Shaping a nanobody against carboxymuconolactone decarboxylase

An aspartate near the tail of bacterial carboxymuconolactone decarboxylase offers our starting nanobody a negative charge, and the nanobody meets it with a lysine and a threonine. The site stretches from there across a short proline-glycine loop to a largely hydrophobic patch among the helices. Every structure and outcome we will see is computed rather than measured.

The target: MSRYENYSGRIVPRSAPFPDDIQQALDAIMRGNPPLVLFTTLARDPRLFFKFFAAGLLDRGNLTIRQREIVIDRITAQCGAEYEWGVHVATFAEAARLSGEQIRSLTSGTPDDTCWTDSERLLIRLCDSLHADCDVPEQLWDQLATTFTPEAILELLMLAGNYRTVSYLVRSLRLPTEPGAASFADYSGDTAGCTA

The starting nanobody: QVQLVESGGGLVQAGGSLRLSCAASRRTSSLNAMAWFRQAPGKEREFVAKILTYHGVTTYGDSVKGRFTISRDKGKNTVYLQMDSLKPEDTAVYYCAAFDRRESFGFIVSTTYWGQGTQVTVSS

Modelled complex:
């Protein structure tokens, strides 16, 4: 109740108390911190909540952390989803070994930027093709199929789609950004160059 | 669990400077971001400055931009807030915050730690 007085988002999240199964899931994820607003918003409908969590693709799979984060950061930036982009950049850039230049390239650059390997350029081109056309043209498909296993390609497509769905949620619901997350301004030219 | 201890607060005349320190019980490089917030009497807590620990990117609140500088010791558990050209409006309790975000069970886990605060008073 009082947690969400003056809440600026479009759908007021569910307040405690939560059903036992939702509370157990939130406790396991948040480790004693208040749940993220995205999660408490989905908790308004337990069926949607558990389907969202069952579709998570941040566990060990067919992609490295670096490959996964390239796709997530590119898709969320293309969608303007600063909430989710910012949480991912702050959380995973180090584990993914993504430089500030590479984050800037994912956010506002192109796959032709010189900071990428050839296989990484394919991932960025994949994201761009899905964003523009919701499809993968024959030449790009052939390059992907030569470079990645069928299982990795399935996961890349599902990952891009999943984070477009997340982008719809965080943007359309006007979720306030999380403190301590990165912002697009952190990786714009002037701001990124001003770190001491 | 991370414990944060602020120090360096005190009384200073307008136009003066102070340097706040925040010691963390874990190395700051294992946290994703650290920040300073402040709260004046009768007001809500206000964002002051943030540093992303991996790339060292800094961000400032509009009211302090150009006057305050956040920094950290490489490989150490300490962040600093250098406060220059202090104004009476900067009088507040200053809180250190640390943000630990990790993957667990296929999701991002978020933990925020707060210090107990240090008083800064700027006299005219």
């Amino acid at each position: 109740m009082s947690r969400y007085e003056n809440y600026s988002g479009r759908i007021v999240p569910r307040s405690a108390p939560f059903p036992d199964d939702i509370q157990q899931a939130l406790d396991a994820i948040m480790r004693g911190n208040p749940p993220l607003v995205l999660f408490t918003t989905l908790a308004r409908d337990p069926r949607l909540f558990f389907k969202f969590f069952a579709a998570g693709l941040l566990d060990r799979g067919n992609l490295t952390i670096r490959q996964r984060e390239i796709v997530i950061d590119r898709i969320t930036a293309q969608c303007g989803a600063e909430y989710e982009w910012g949480v991912h950049v702050a959380t995973f850039a180090e584990a993914a070994r993504l430089s500030g230049e590479q984050i800037r390239s994912l956010t506002s650059g192109t796959p032709d930027d010189t900071c990428w390997t050839d296989s990484e350029r394919l991932l960025i081109r994949l994201c761009d093709s899905l964003h523009a056309d919701c499809d993968v043209p024959e030449q790009l498909w052939d390059q992907l199929a030569t470079t990645f296993t069928p299982e990795a390609i399935l996961e890349l497509l599902m990952l891009a789609g999943n984070y477009r769905t997340v982008s719809y949620l965080v943007r359309s619901l006007r979720l306030p950004t999380e403190p301590g997350a990165a912002s697009f301004a952190d990786y714009s030219g002037d701001t990124a160059g001003c770190t001491a | 669990q991370v414990q944060l201890v602020e120090s360096g607060g005190g009384l200073v005349q307008a136009g003066g400077s102070l340097r706040l320190s925040c010691a963390a019980s874990r190395r700051t490089s294992s946290l994703n971001a650290m920040a300073w917030f402040r709260q004046a009497p009768g007001k809500e807590r206000e964002f002051v400055a943030k540093i992303l620990t991996y790339h060292g990117v800094t961000t400032y609140g509009d009211s302090v931009k150009g006057r305050f500088t956040i920094s950290r010791d490489k490989g150490k558990n300490t962040v600093y807030l250098q406060m220059d050209s202090l104004k009476p409006e900067d009088t507040a309790v200053y809180y250190c915050a640390a943000f630990d975000r990790r993957e667990s069970f296929g999701f991002i886990v978020s933990t925020t730690y707060w210090g107990q605060g240090t008083q800064v008073t700027v006299s005219s």

Numbering is sequential along each chain, without an antibody scheme. That aspartate is target Asp186, and its binder partners are Lys50 and Thr59. Every replacement is in the binder, and each mutant is compared with the working design, our best so far.

We begin with p.Ser110Phe in CDR3, where the serine's backbone hydrogen-bonds to target Asn33. The mutant ranks far lower. No reliable pose emerges, so we can only infer that a bulky ring crowds this spot or distorts the loop.

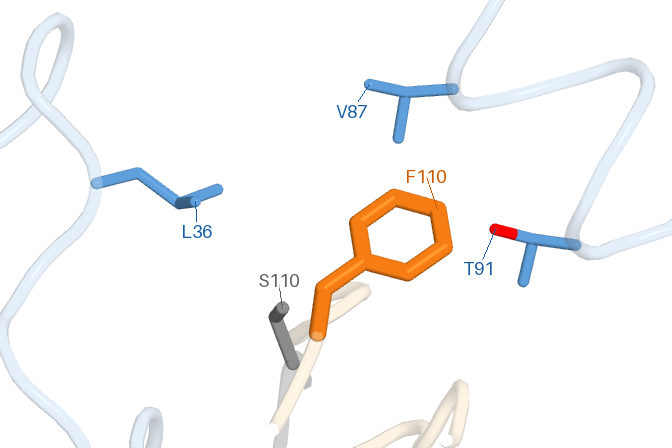
Here p.Ser110Phe is overlaid on the earlier design's pose near target Leu36, Val87 and Thr91, with the old side chain gray, the new one orange and target residues blue. Throughout, dashed lines are the polar contacts of just the one model drawn; only those that persist from model to model count as bonds in the text.

Now take p.His55Glu in CDR2. The histidine rests against target Ser99, Gly100 and Tyr187, hydrogen-bonding to that tyrosine and the backbone of Leu98 and Gly100. This too ranks far lower, and its placement is uncertain. A negative charge may be costly so close to backbone carbonyls.

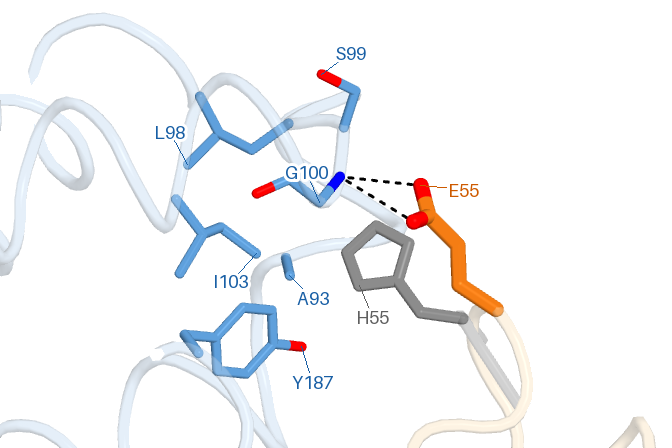
The replacement p.His55Glu beside target Leu98, Ser99, Gly100 and Tyr187.

Next door, p.Tyr54Val replaces a ring lying against target Ala93 and Glu94. The result ranks lower, without a trustworthy pose. Valine is probably too short to cover that helix surface.

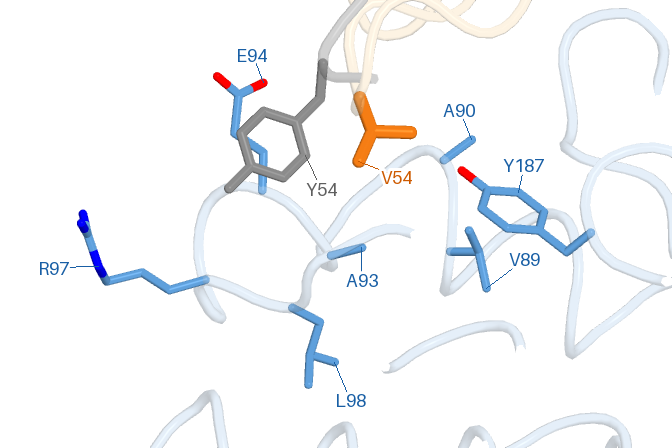
The replacement p.Tyr54Val near target Ala93 and Glu94.

With p.Arg101Lys in CDR3, we exchange an arginine that touches target Thr91 and hydrogen-bonds to the backbone of Pro179. Lysine ranks lower, and we get no dependable structure. Since the charge is preserved, the arginine's broad, flat tip may be what is missed.

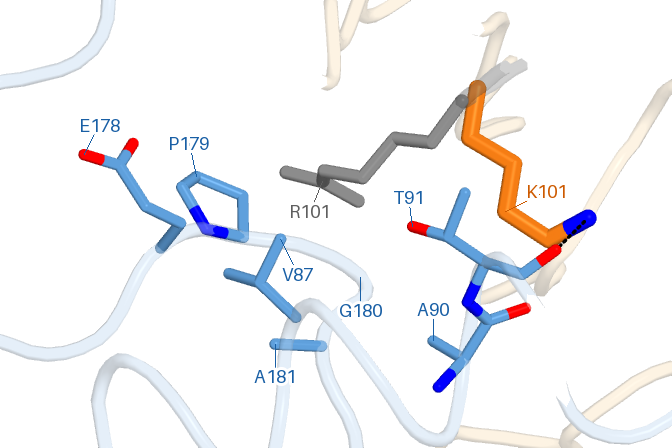
The replacement p.Arg101Lys among target Thr91, Pro179 and Gly180.

In CDR1, p.Ala33Thr enlarges a side chain that sits against target Gly180. It ranks higher and becomes the working design. Threonine keeps the contact and adds a hydrogen bond to the glycine's backbone, a likely source of the gain. Elsewhere, binder Val109 meets target Asn33, while binder Lys50 and Ser104 let go of target Gly180 and Arg31, respectively.

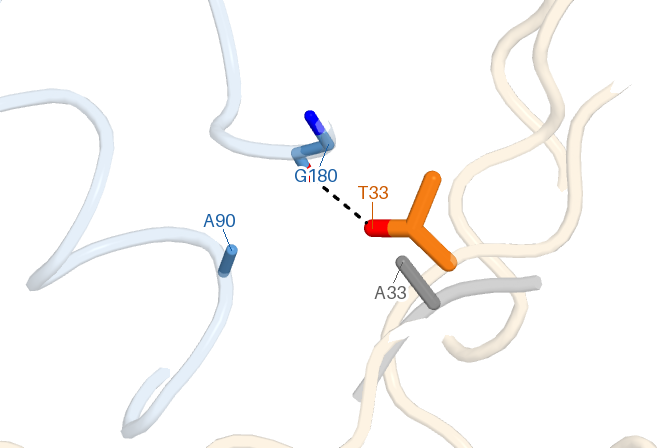
The replacement p.Ala33Thr near target Ala90 and Gly180.

Consider p.Gly106Arg, at a CDR3 glycine that only grazes target Leu58 and Asp59. The ranking is about the same, so glycine stays. Arginine reaches target Gly56 and forms a salt bridge with Asp59, while binder Val109 loses target Asn33. An ion pair at the rim may barely repay the cost of displacing water.

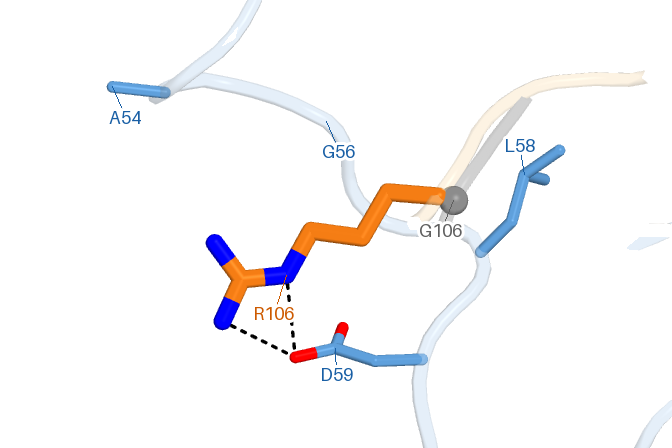
The replacement p.Gly106Arg beside target Gly56, Leu58 and Asp59.

We return to the tyrosine over target Ala93 and Glu94 with p.Tyr54His. This mutant ranks lower. Histidine touches both residues, though binder Val109 slips from target Asn33. Together with the valine result, this suggests that the surface prefers a larger ring.

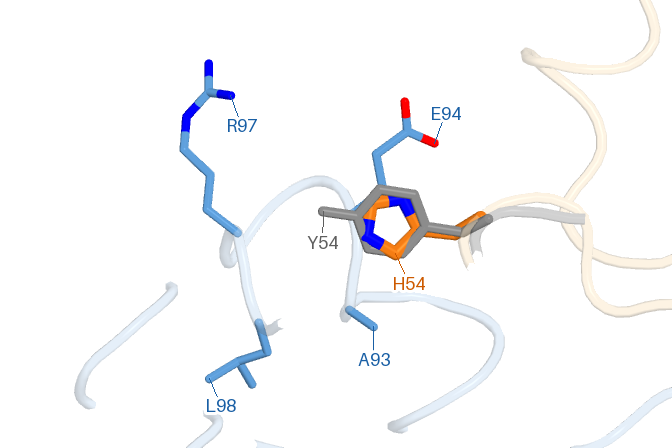
The replacement p.Tyr54His against target Ala93 and Glu94.

In p.Phe99Met, we replace the CDR3 ring covering target Pro179 and Gly180. Methionine ranks lower. It reaches the same residues, but binder Asn32 stops packing against target Ala90. A flat, rigid ring plausibly fits proline and glycine better than a flexible chain does.

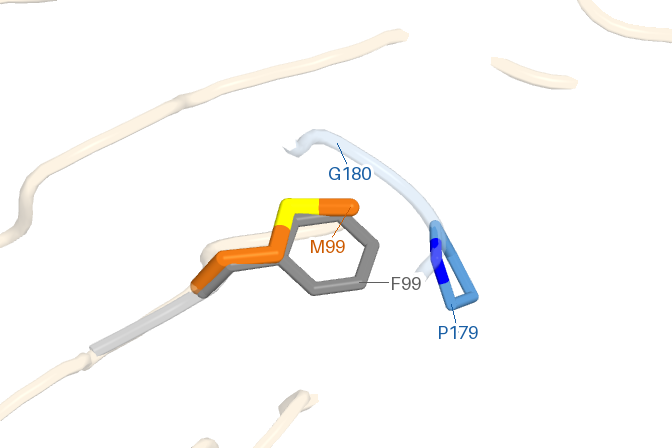
The replacement p.Phe99Met over target Pro179 and Gly180.

The replacement p.Ile108Leu moves a branch on the CDR3 side chain nestled among target Val87, His88, Thr91 and Phe92. The mutant ranks far lower. Leucine keeps all those neighbours, and binder Val109's loss of target Asn33 hardly explains such a drop. Perhaps the pocket or the loop needs isoleucine's exact shape.

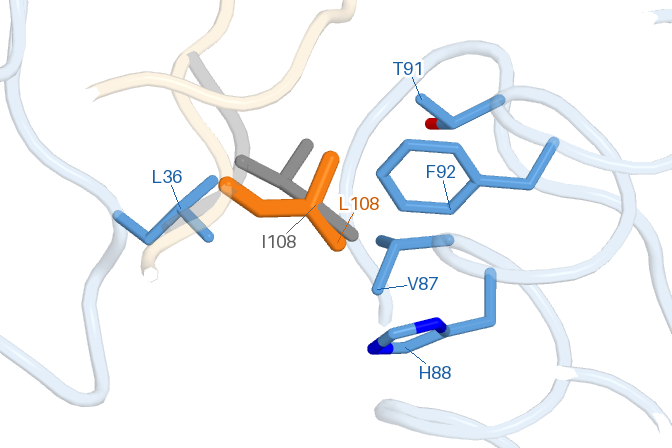
The replacement p.Ile108Leu among target Val87, His88, Thr91 and Phe92.

What about p.His55Leu, at the histidine bonded to target Leu98, Gly100 and Tyr187? It ranks about level, and we keep histidine. Leucine settles against target Ala93 and Ile103, and binder Tyr54 bonds to the backbone of target Leu98. Meanwhile, binder Lys50 loses its salt bridge and binder Leu52 leaves target Tyr187. Greasy packing can apparently substitute for hydrogen bonds here, an option glutamate lacks.

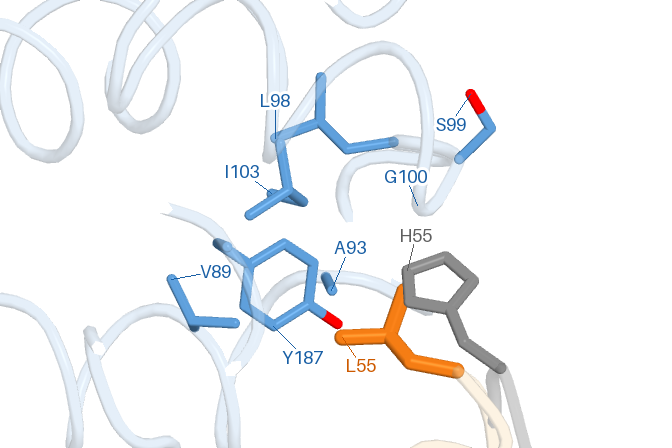
The replacement p.His55Leu near target Ala93, Leu98, Ile103 and Tyr187.

Next is p.Arg101Phe. The arginine currently touches target Thr91 and bonds to the backbone of Pro179 and Gly180. Phenylalanine ranks higher, and we carry it forward. The ring gives up those bonds and packs against target Ala90, Thr91, Gly180 and Ala181, while binder Ile108 gains target Leu36. This gap seems to reward a broad, flat group more than a charge.

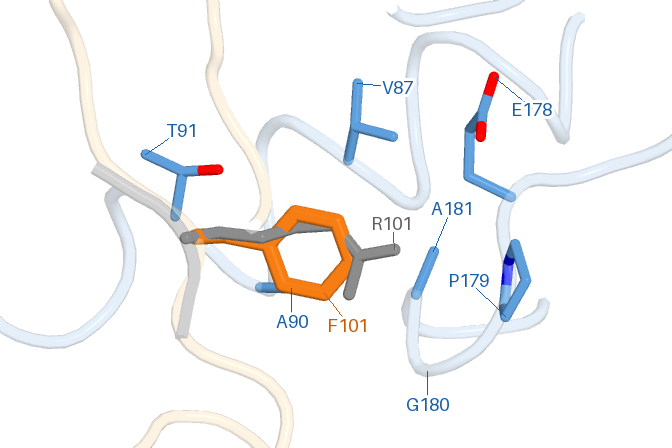
The replacement p.Arg101Phe among target Ala90, Thr91, Gly180 and Ala181.

Then p.Phe101Ile replaces that ring between the target's helix and loop. The mutant ranks lower. Isoleucine retains target Gly180 and Ala181 but misses Ala90 and Thr91, so a hydrophobic side chain probably has to span the gap.

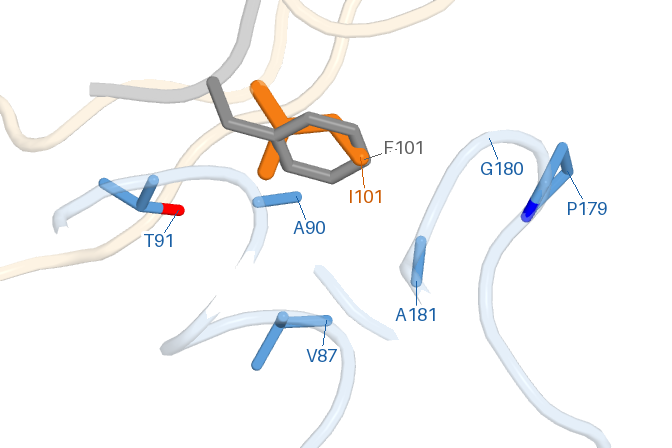
The replacement p.Phe101Ile near target Ala90, Thr91, Gly180 and Ala181.

Further along CDR3, p.Phe107His alters a ring touching target Ile29, Phe39 and Phe53. The ranking hardly moves, and phenylalanine remains. Histidine contacts target Phe39, Phe52, Phe53 and Gly56 and bonds to the backbone of Phe53, while binder Ser104 picks up target Ile29. The new bond may offset the loss of hydrophobic character.

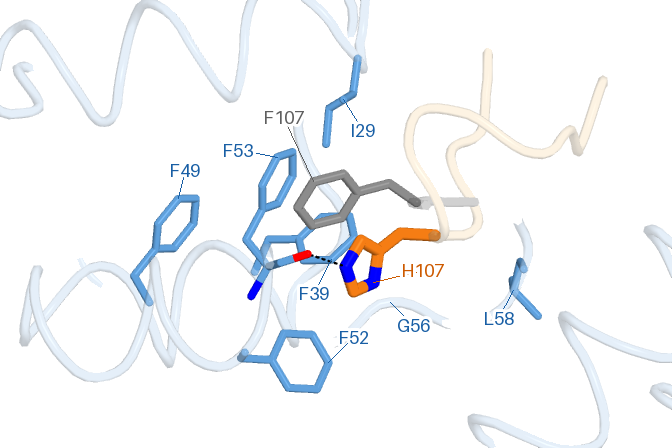
The replacement p.Phe107His among target Ile29, Phe39, Phe52 and Phe53.

With p.Thr33Asn, we revisit the threonine that touches and hydrogen-bonds to target Gly180. Asparagine ranks lower. It preserves both interactions, but neighbouring binder Asn32 no longer packs on target Ala90. The hydrogen bond alone seems insufficient, and threonine's compact shape may matter too.

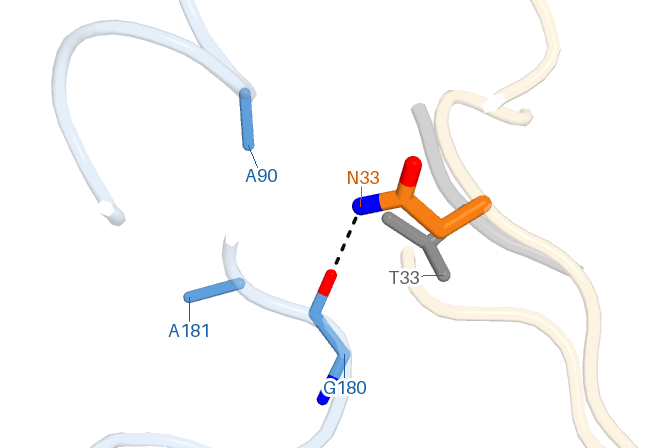
The replacement p.Thr33Asn beside target Ala90 and Gly180.

In CDR2, p.Val57Ala trims a side chain resting on target Asp186 and Tyr187. The two designs rank about equally, so valine stays. Alanine keeps only the aspartate contact, and binder Lys50 gains a hydrogen bond to target Ser183. The lost packing is presumably minor or compensated.

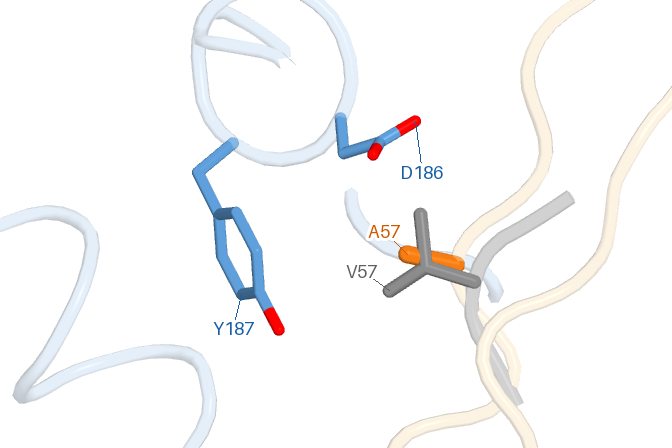
The replacement p.Val57Ala beside target Asp186 and Tyr187.

Now p.Val109Met lengthens a CDR3 residue lying against target Ile29 and Met30. Its rank is essentially unchanged, and we retain valine. Methionine touches only Met30, suggesting a forgiving spot where extra length buys little.

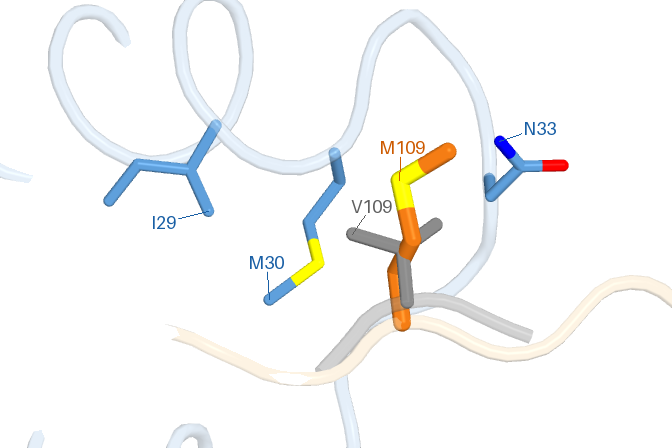
The replacement p.Val109Met near target Ile29, Met30 and Asn33.

We meet p.Ile108Leu again, now with binder Phe101 in place and the isoleucine touching target Leu36, Val87, His88, Thr91 and Phe92. It ranks lower. This time leucine loses Leu36 and Thr91, supporting the idea that branch position matters in this pocket.

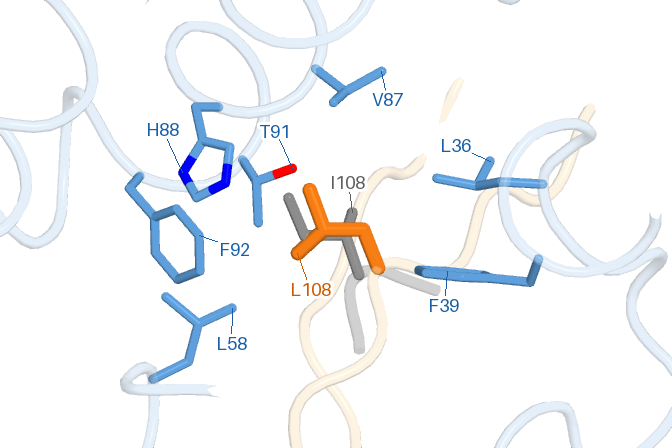
The replacement p.Ile108Leu among target Leu36, Val87, His88, Thr91 and Phe92.

In CDR1, p.Asn32Thr replaces an asparagine that leans on target Ala90 and bonds to its backbone. The mutant ranks higher and becomes the working design. Threonine keeps the packing without the bond. Binder Phe101 now reaches target Val87, and binder Lys50 bonds to target Ser183, so the benefit may come from neighbours settling more closely.

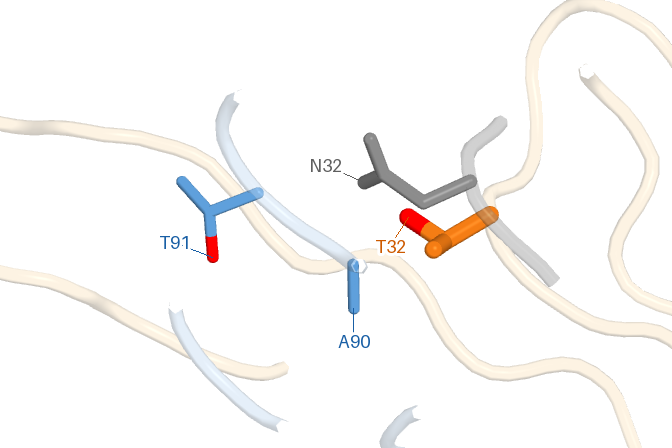
The replacement p.Asn32Thr beside target Ala90 and Thr91.

Our best design is therefore p.Asn32Thr+p.Ala33Thr+p.Arg101Phe, which ranks far higher than the start and has a confidently predicted interface.

Its sequence: QVQLVESGGGLVQAGGSLRLSCAASRRTSSLTTMAWFRQAPGKEREFVAKILTYHGVTTYGDSVKGRFTISRDKGKNTVYLQMDSLKPEDTAVYYCAAFDFRESFGFIVSTTYWGQGTQVTVSS

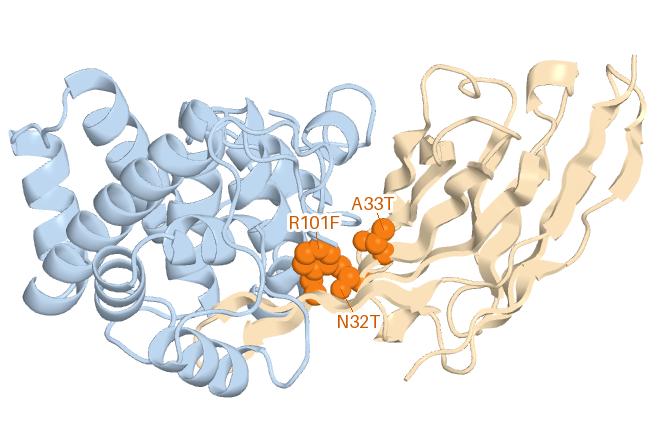
The final complex, with the target pale blue, the binder pale orange and side chains that differ from the start as orange spheres.

So what does this target want? The predictions favor close, well-shaped packing around its Val87 to Phe92 helix segment and its Pro179 to Ala181 loop. On the binder, that means phenylalanine at 101 to span them, phenylalanine at 99 over the loop, and isoleucine at 108 against the helix. They also favor threonines at 32 and 33, the latter bonded to target Gly180, and a large tyrosine ring at 54. Binder Lys50 and Thr59 hold target Asp186 in the final model, though neither was varied.

There is more freedom at binder positions 57, 106, 107 and 109, and position 55 accepts histidine or leucine. The predictions argue most strongly against phenylalanine at 110, glutamate at 55 and leucine at 108. They also disfavor smaller side chains at 54, methionine at 99, lysine or isoleucine at 101, and asparagine at 33.